A nanobody against a DUF6916 domain from Agrobacterium

The nanobody covers a patch of strands, flanked by loops and a short stretch of helix, on a DUF6916 domain-containing protein from Agrobacterium. The surface mixes hydrophobic side chains with charges of both signs.

Target sequence: MDIQRLSAEVFLPHIGADFSLLGDGDTVLMVKLADCRKYPRGTMPGTARTAFRLLFETAANQMPPRNDGIFTIQHETIGTVGPVHIGRVISDRADTAVLEIIFN

Starting nanobody: EVQLVESGGGQVETGGSLRLSCQASGSFSSIEQMAWFRQRPGKEREFVATIDLIDGDITYGSSVKGRFTISRDNAKSTVYLQMNSLKPEDTAVYYCYAFYRLRPSWGQGTQVTVSS

Modelled complex:
Amino acid sequence: MDIQRLSAEVFLPHIGADFSLLGDGDTVLMVKLADCRKYPRGTMPGTARTAFRLLFETAANQMPPRNDGIFTIQHETIGTVGPVHIGRVISDRADTAVLEIIFN
Amino acid sequence: EVQLVESGGGQVETGGSLRLSCQASGSFSSIEQMAWFRQRPGKEREFVATIDLIDGDITYGSSVKGRFTISRDNAKSTVYLQMNSLKPEDTAVYYCYAFYRLRPSWGQGTQVTVSS
């Protein structure tokens, strides 16, 4: 799916669903969409798209050595999205990694 | 951790109305987003409505827009779903969702049944 045509409404129905993140070297990381939230920063006059944030979760022990990178997002219904930058955010759960993607 | 308790489900005739409530335990002021989802018989879980508790932004699923209204009462730590003009296809288990400190939380669900 074209990144420019994405909106929060594409992902909101899939909160709680499983996704795959495809990274460098054929890395596959299985994740669950924990949240999708509109991010009202910087919407220019005349644009239709509100920025939004995705948060994914996975077990901390499944994380590759790098905590960030460029990934392709895959989901059964949505299809393929990316490549996009994904970064790990700090959380109070030691056994769970939380990953953030921001779409502007 | 936030715990969510849904109430207000039940049986109603087509064209009727119900109001669902979702009360959050713990610190309501720290919750970033609350939402309603539903699962219809034989279907995947479906987004119904969300409210951003920080900026007040609201989004509705296309199948309920114009008929359902999400709202909040901060004093009661509660989010509501007012469901009007109910149809048999609105029959589902309705789940409350909250996002708090990077943690999703789900309620146990409340059954809504709309009879012909």

Numbering runs sequentially along each chain rather than following an antibody scheme. The binder's CDR1 and CDR2 face the target's D35, R37 and K38, its framework covers target L12, P13 and I15, and CDR3 stretches from target A34 toward D92 and R93. Nothing here was measured: all structures and effects on binding are computed. Every change is made in the binder, starting from the best design so far.

The first variant combines E32D, Q33R and M34V in CDR1. E32 forms salt bridges with target R37 and R53, Q33 hydrogen-bonds to target D35 and the C36 backbone, and M34 makes no stable contact. Predicted binding surpasses that of the starting design, and all three changes are kept. R33 retains the backbone bond and forms a salt bridge with target D35, while D32 and V34 have no lasting partner. The new charge pair may outweigh the losses, which include binder Y97's hydrogen bond to target D35.

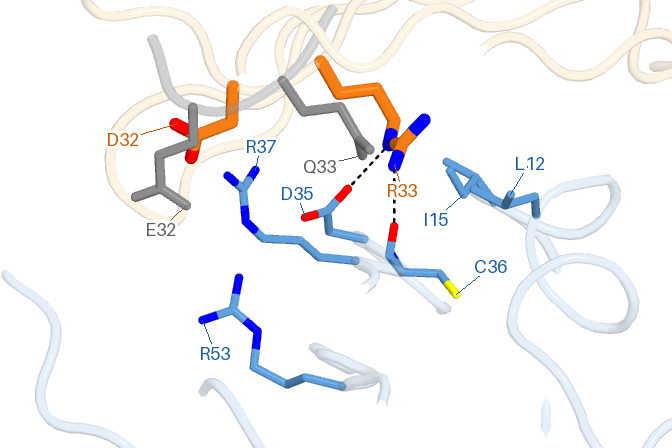
Q33R and E32D near target D35, C36, R37 and R53, with old side chains gray, new ones orange and target residues blue. Here and below, any dashes link polar atoms that lie close in one sampled model; the text goes by what most predictions agree on, which may be fewer bonds.

Next come Y97N and R103S in CDR3. Y97 rests on target I15 and hydrogen-bonds to the A34 backbone, while R103 pairs with target D92 and lies against the like-charged R93. Compared with the best design so far, the predicted outcome is a loss. N97 hardly reaches target I15 and drops the backbone bond, and S103 touches target R93 without a salt bridge. Both are probably too short for these jobs.

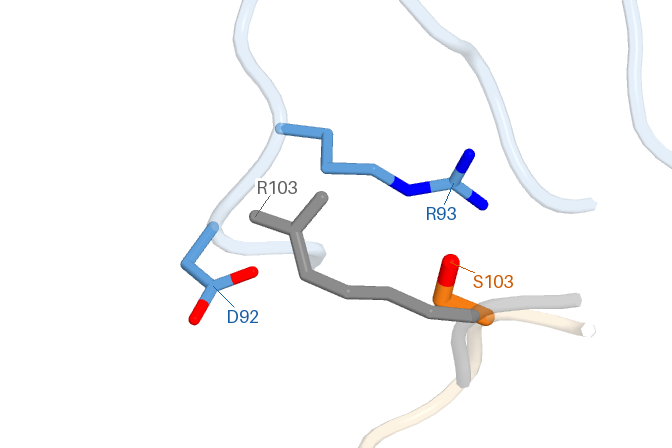
R103S beside target D92 and R93.

Another variant carries R33Y, F99W and R103Q. The binder's two arginines pair with target D35 and D92, and F99 in CDR3 sits on target A34, D35 and L55. Judged against the best design so far, the modelled hold is much looser. No reliable pose emerges, so new contacts are unknown. Removing both positive partners of the target's aspartates is a plausible cause.

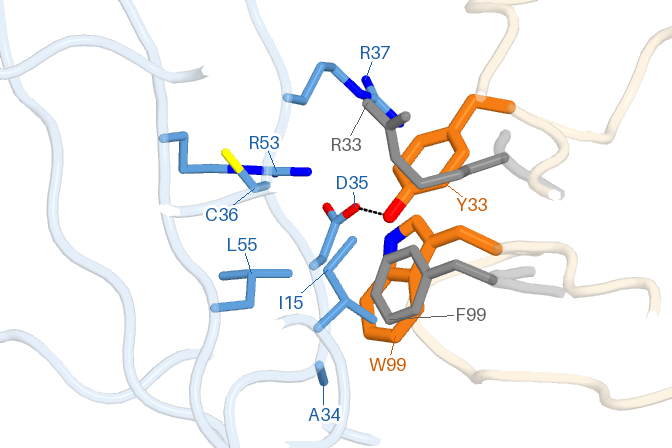
F99W and R33Y near target A34, D35, C36 and L55.

T50I, Y97F and F99Y are tried together. T50 in CDR2 grazes target L12, Y97 meets target I15 and the A34 backbone, and F99 covers target A34, D35 and L55. Predicted binding trails far behind that of the best design so far. I50 still only grazes target L12, and Y99 adds a hydrogen bond to target E57. F97 stays on target I15 but, lacking a hydroxyl, loses the backbone bond. That may matter, as may binder R33 now lying against the like-charged target R37, even though binder D32 pairs with it.

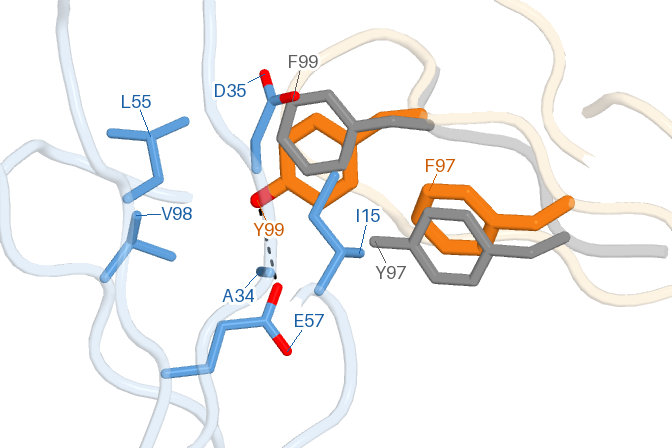
F99Y and Y97F near target I15, A34, L55 and E57.

The next changes are I54M and T59N in CDR2, with R103Y. I54 leans on target R37, T59 on target L12, and R103 pairs with target D92. The computed outcome is a large loss against the best design so far. M54 and N59 keep the same partners, while Y103 touches target D92 and R93 and hydrogen-bonds to D92. A neutral hydrogen bond may be a poor substitute for the salt bridge.

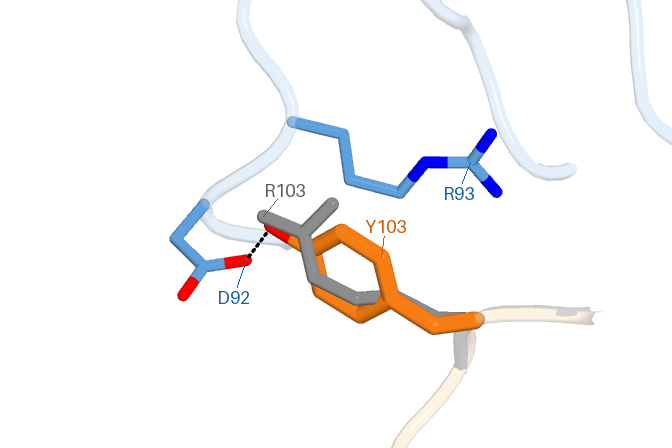
R103Y beside target D92 and R93.

G56D in CDR2 is paired with P104A in CDR3. G56 has no regular partner, and P104 rests against target E57. The predicted hold is firmer than that of the best design so far, and both changes carry forward. D56 makes no lasting contact, A104 only brushes target E57, and binder L102 now reaches target V98. Removing the rigid proline may let CDR3 settle differently, though the contacts do not establish which change helps.

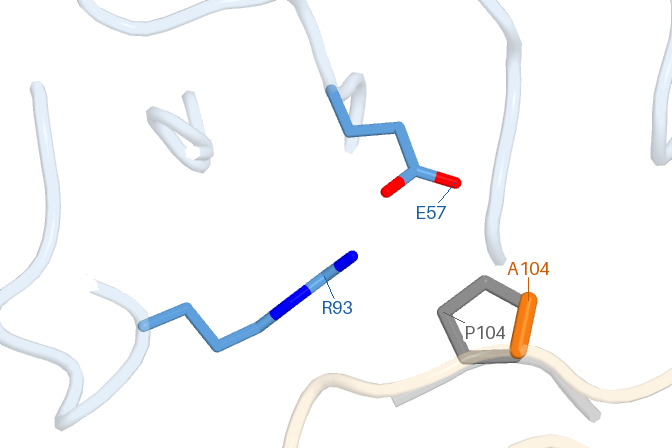
P104A near target E57 and R93.

Then come D32G, T59A and L102T. D32 skims target R37, T59 contacts target L12, and L102 in CDR3 lies on target S91 and V98 while its backbone hydrogen-bonds to target R93. Modelled binding falls far short of the best design so far. G32 loses touch with the target and A59 nearly does. T102 stays on target S91 and V98 and hydrogen-bonds to S91 and D92, but loses the bond to R93. Those polar contacts may not repay the reduced hydrophobic cover.

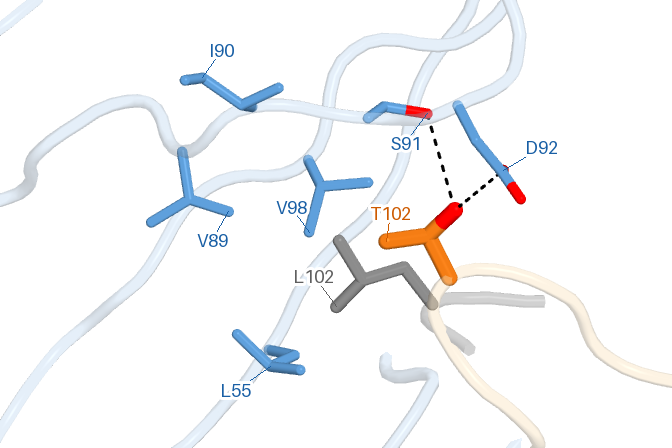
L102T near target S91, D92 and V98.

The following variant makes F28L in CDR1, with F99W and R101S in CDR3. Only F99 has steady partners, target A34, D35 and L55. Against the best design so far, the predicted result is a gain, and all three changes stay. L28 and S101 remain out of steady contact, while W99 keeps the old partners and extends to target E57 and V98. The broader ring is the likeliest contributor, which suggests that the earlier variant containing F99W suffered from its arginine replacements.

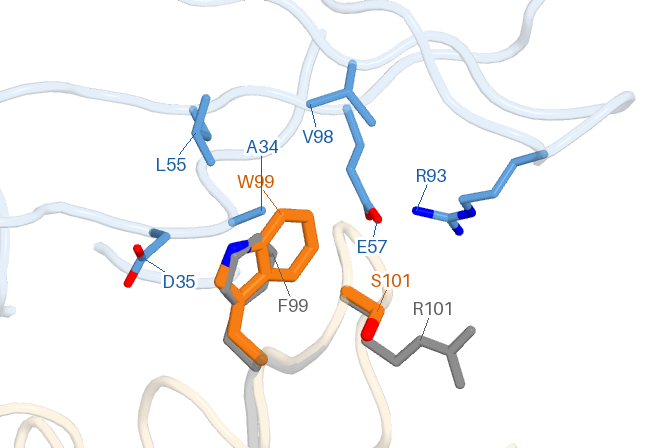
F99W and R101S near target A34, D35, L55, E57 and V98.

D32G is now combined with L102Y. D32 has no stable contact here, and L102 touches target S91, V98 and, through its backbone, R93. The computed hold is looser than that of the best design so far. G32 also lacks a partner. Y102 keeps target V98 and the backbone bond but trades S91 for L55 and V89. The contacts do not explain the decline; the ring may fit less well, or glycine may make CDR1 too flexible.

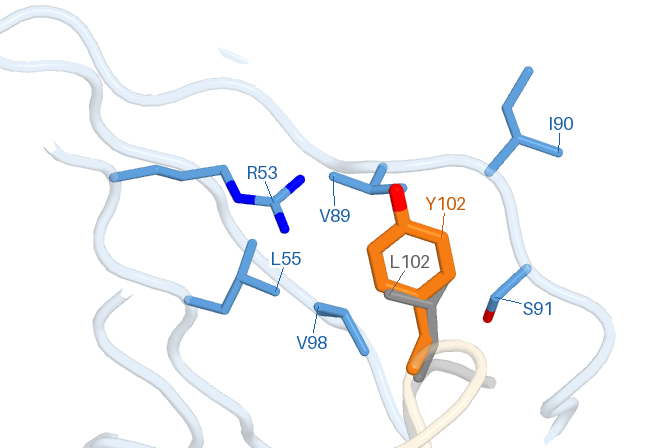
L102Y near target L55, V89, S91 and V98.

T50I, I54L and W99L follow. T50 brushes target L12, I54 rests on target R37, and W99 spreads from target A34 to V98. Predicted binding lags far behind that of the best design so far, and the model cannot place the binder with confidence. Leucine probably covers too little of the tryptophan's patch, although the CDR2 changes could contribute.

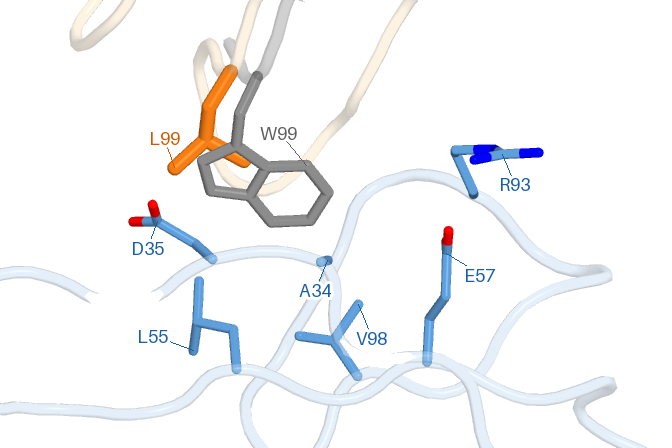
W99L near target A34, D35, L55, E57 and V98.

Another pairing is D32P with L102V. D32 has no fixed partner, while L102 engages target S91, R93 and V98. With the best design so far as the comparison, the modelled outcome is a heavy loss, and the pose is uncertain. Proline could distort CDR1 next to binder R33, and the shorter, branched valine may fit poorly where leucine sits.

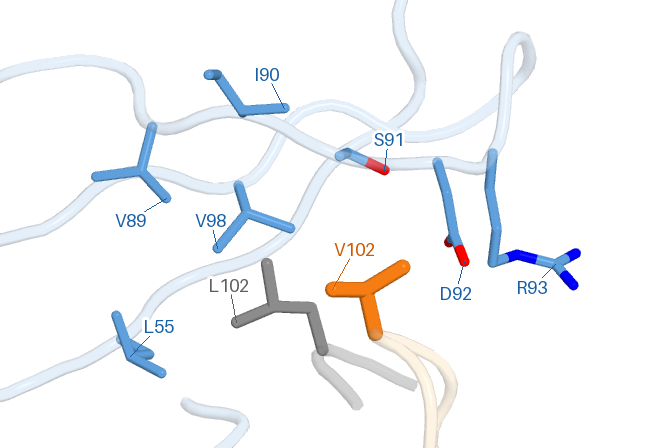
L102V near target S91, R93 and V98.

Next are I54L and D57N in CDR2, with A104V. I54 contacts target R37, D57 forms a salt bridge with target K38, and A104 lightly touches target E57 and R93. The predicted hold is far looser than that of the best design so far. L54 stays on target R37, but neutral N57 scarcely meets target K38. V104 makes only glancing contacts, while binder W99 leaves target E57 and gains a hydrogen bond to D35. The missing charge pair and a nudged tryptophan are both plausible causes.

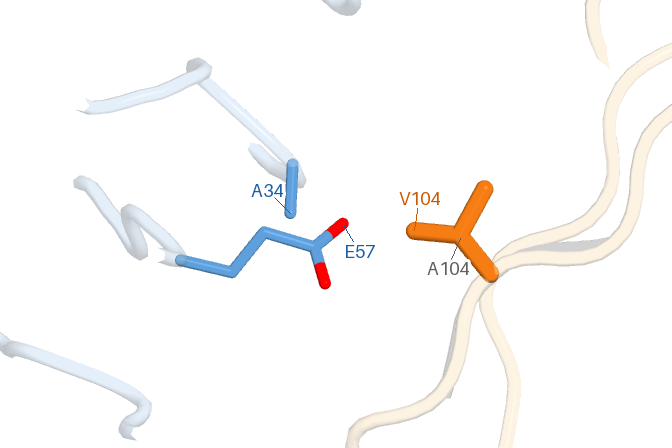
A104V near target A34 and E57.

Y97K and A104F both alter CDR3. Y97 meets target I15 and the A34 backbone, and A104 grazes target E57 and R93. Computed binding is far below that of the best design so far, with no dependable pose. Lysine would put a charge against the target's hydrophobic I15, and phenylalanine may crowd the loop.

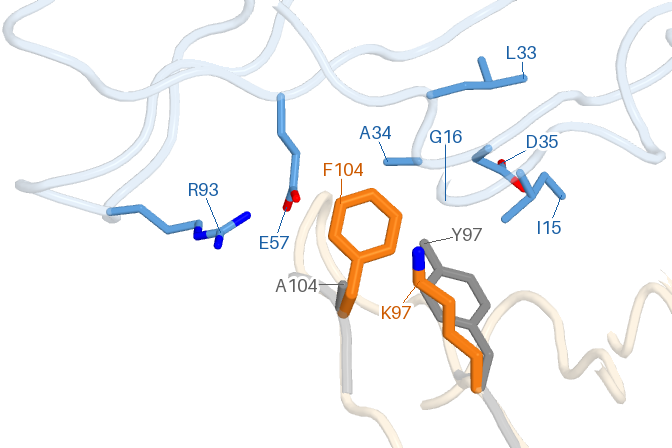
Y97K and A104F, laid onto the earlier design's pose, near target I15, A34, E57 and R93.

T50E, R103N and A104G come next. T50 skims target L12, R103 pairs with target D92, and A104 brushes target E57 and R93. The predicted result is a large loss relative to the best design so far, and the binder's placement is unresolved. Asparagine cannot supply the salt bridge, glutamate brings a charge toward a hydrophobic residue, and glycine may loosen CDR3; any of these could count.

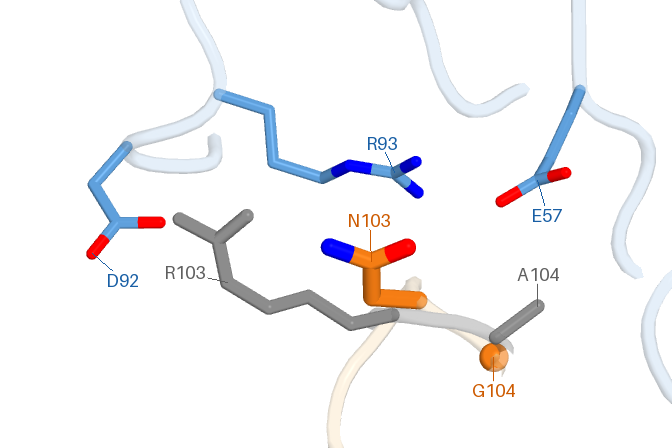
R103N and A104G, laid onto the earlier design's pose, near target E57, D92 and R93.

A further variant has D32S, W99L and L102Y. D32 lacks a stable contact, whereas W99 and L102 both touch target V98, among other partners. Judged against the best design so far, the modelled hold is much weaker, and the pose is doubtful. W99L and L102Y each appeared in an earlier setback, which is consistent with this patch preferring tryptophan and leucine.

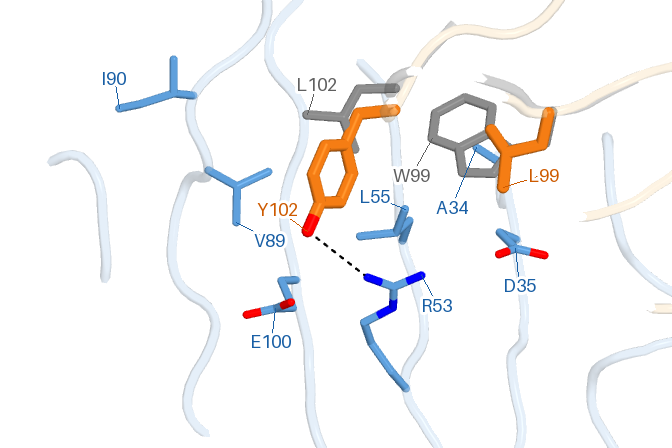
L102Y and W99L near target A34, D35, L55 and V89.

T50Y and T59Q change two CDR2 threonines. T50 grazes target L12, and T59 rests against it. Predicted binding trails that of the best design so far by a wide margin, and no trustworthy pose is found. There may be too little room around target L12 for these longer side chains.

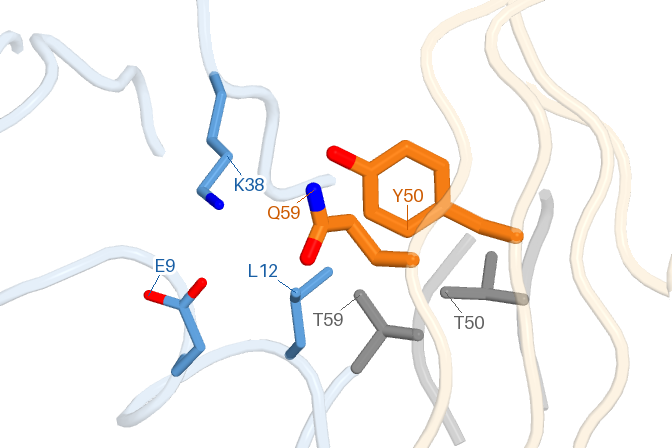
T59Q and T50Y near target E9, L12 and K38.

The best design overall carries F28L, E32D, Q33R, M34V, G56D, F99W, R101S and P104A. It is predicted to bind far better than the start, with a confidently modelled interface.

Final nanobody: EVQLVESGGGQVETGGSLRLSCQASGSLSSIDRVAWFRQRPGKEREFVATIDLIDDDITYGSSVKGRFTISRDNAKSTVYLQMNSLKPEDTAVYYCYAWYSLRASWGQGTQVTVSS

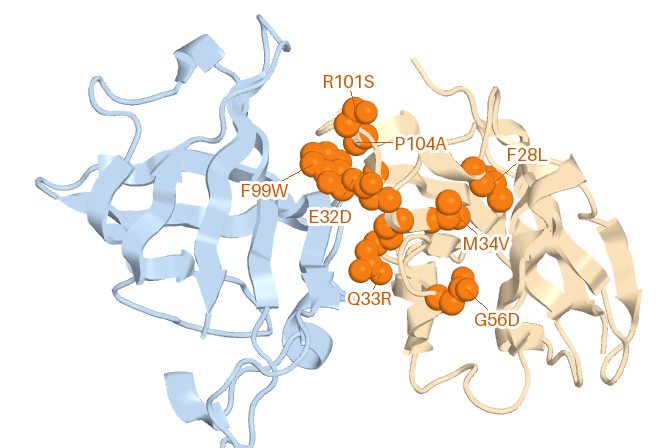
The whole final complex, with the target pale blue, the binder pale orange and side chains that differ from the start as orange spheres.

No change was tested alone, so the lessons for each position are inferences. The predictions favor a binder that answers the target's charges: arginines at 33 and 103 for target D35 and D92, and aspartates at 52 and 57 for target R37 and K38. They favor a broad tryptophan at 99 over target A34, L55 and V98, with leucine at 102 beside it. Tyrosine at 97 both covers target I15 and bonds to the A34 backbone, while the binder's framework F37 and F47 cover target I15 and P13, and its I54 rests on target R37.

The predictions also favor compact threonines at binder positions 50 and 59, alanine at 104 and, despite its sparse contacts, aspartate at 32. They argue against neutralizing the final design's salt bridges, removing the hydroxyl at 97, shrinking the ring at 99, or adding bulk near target L12 or at binder position 104.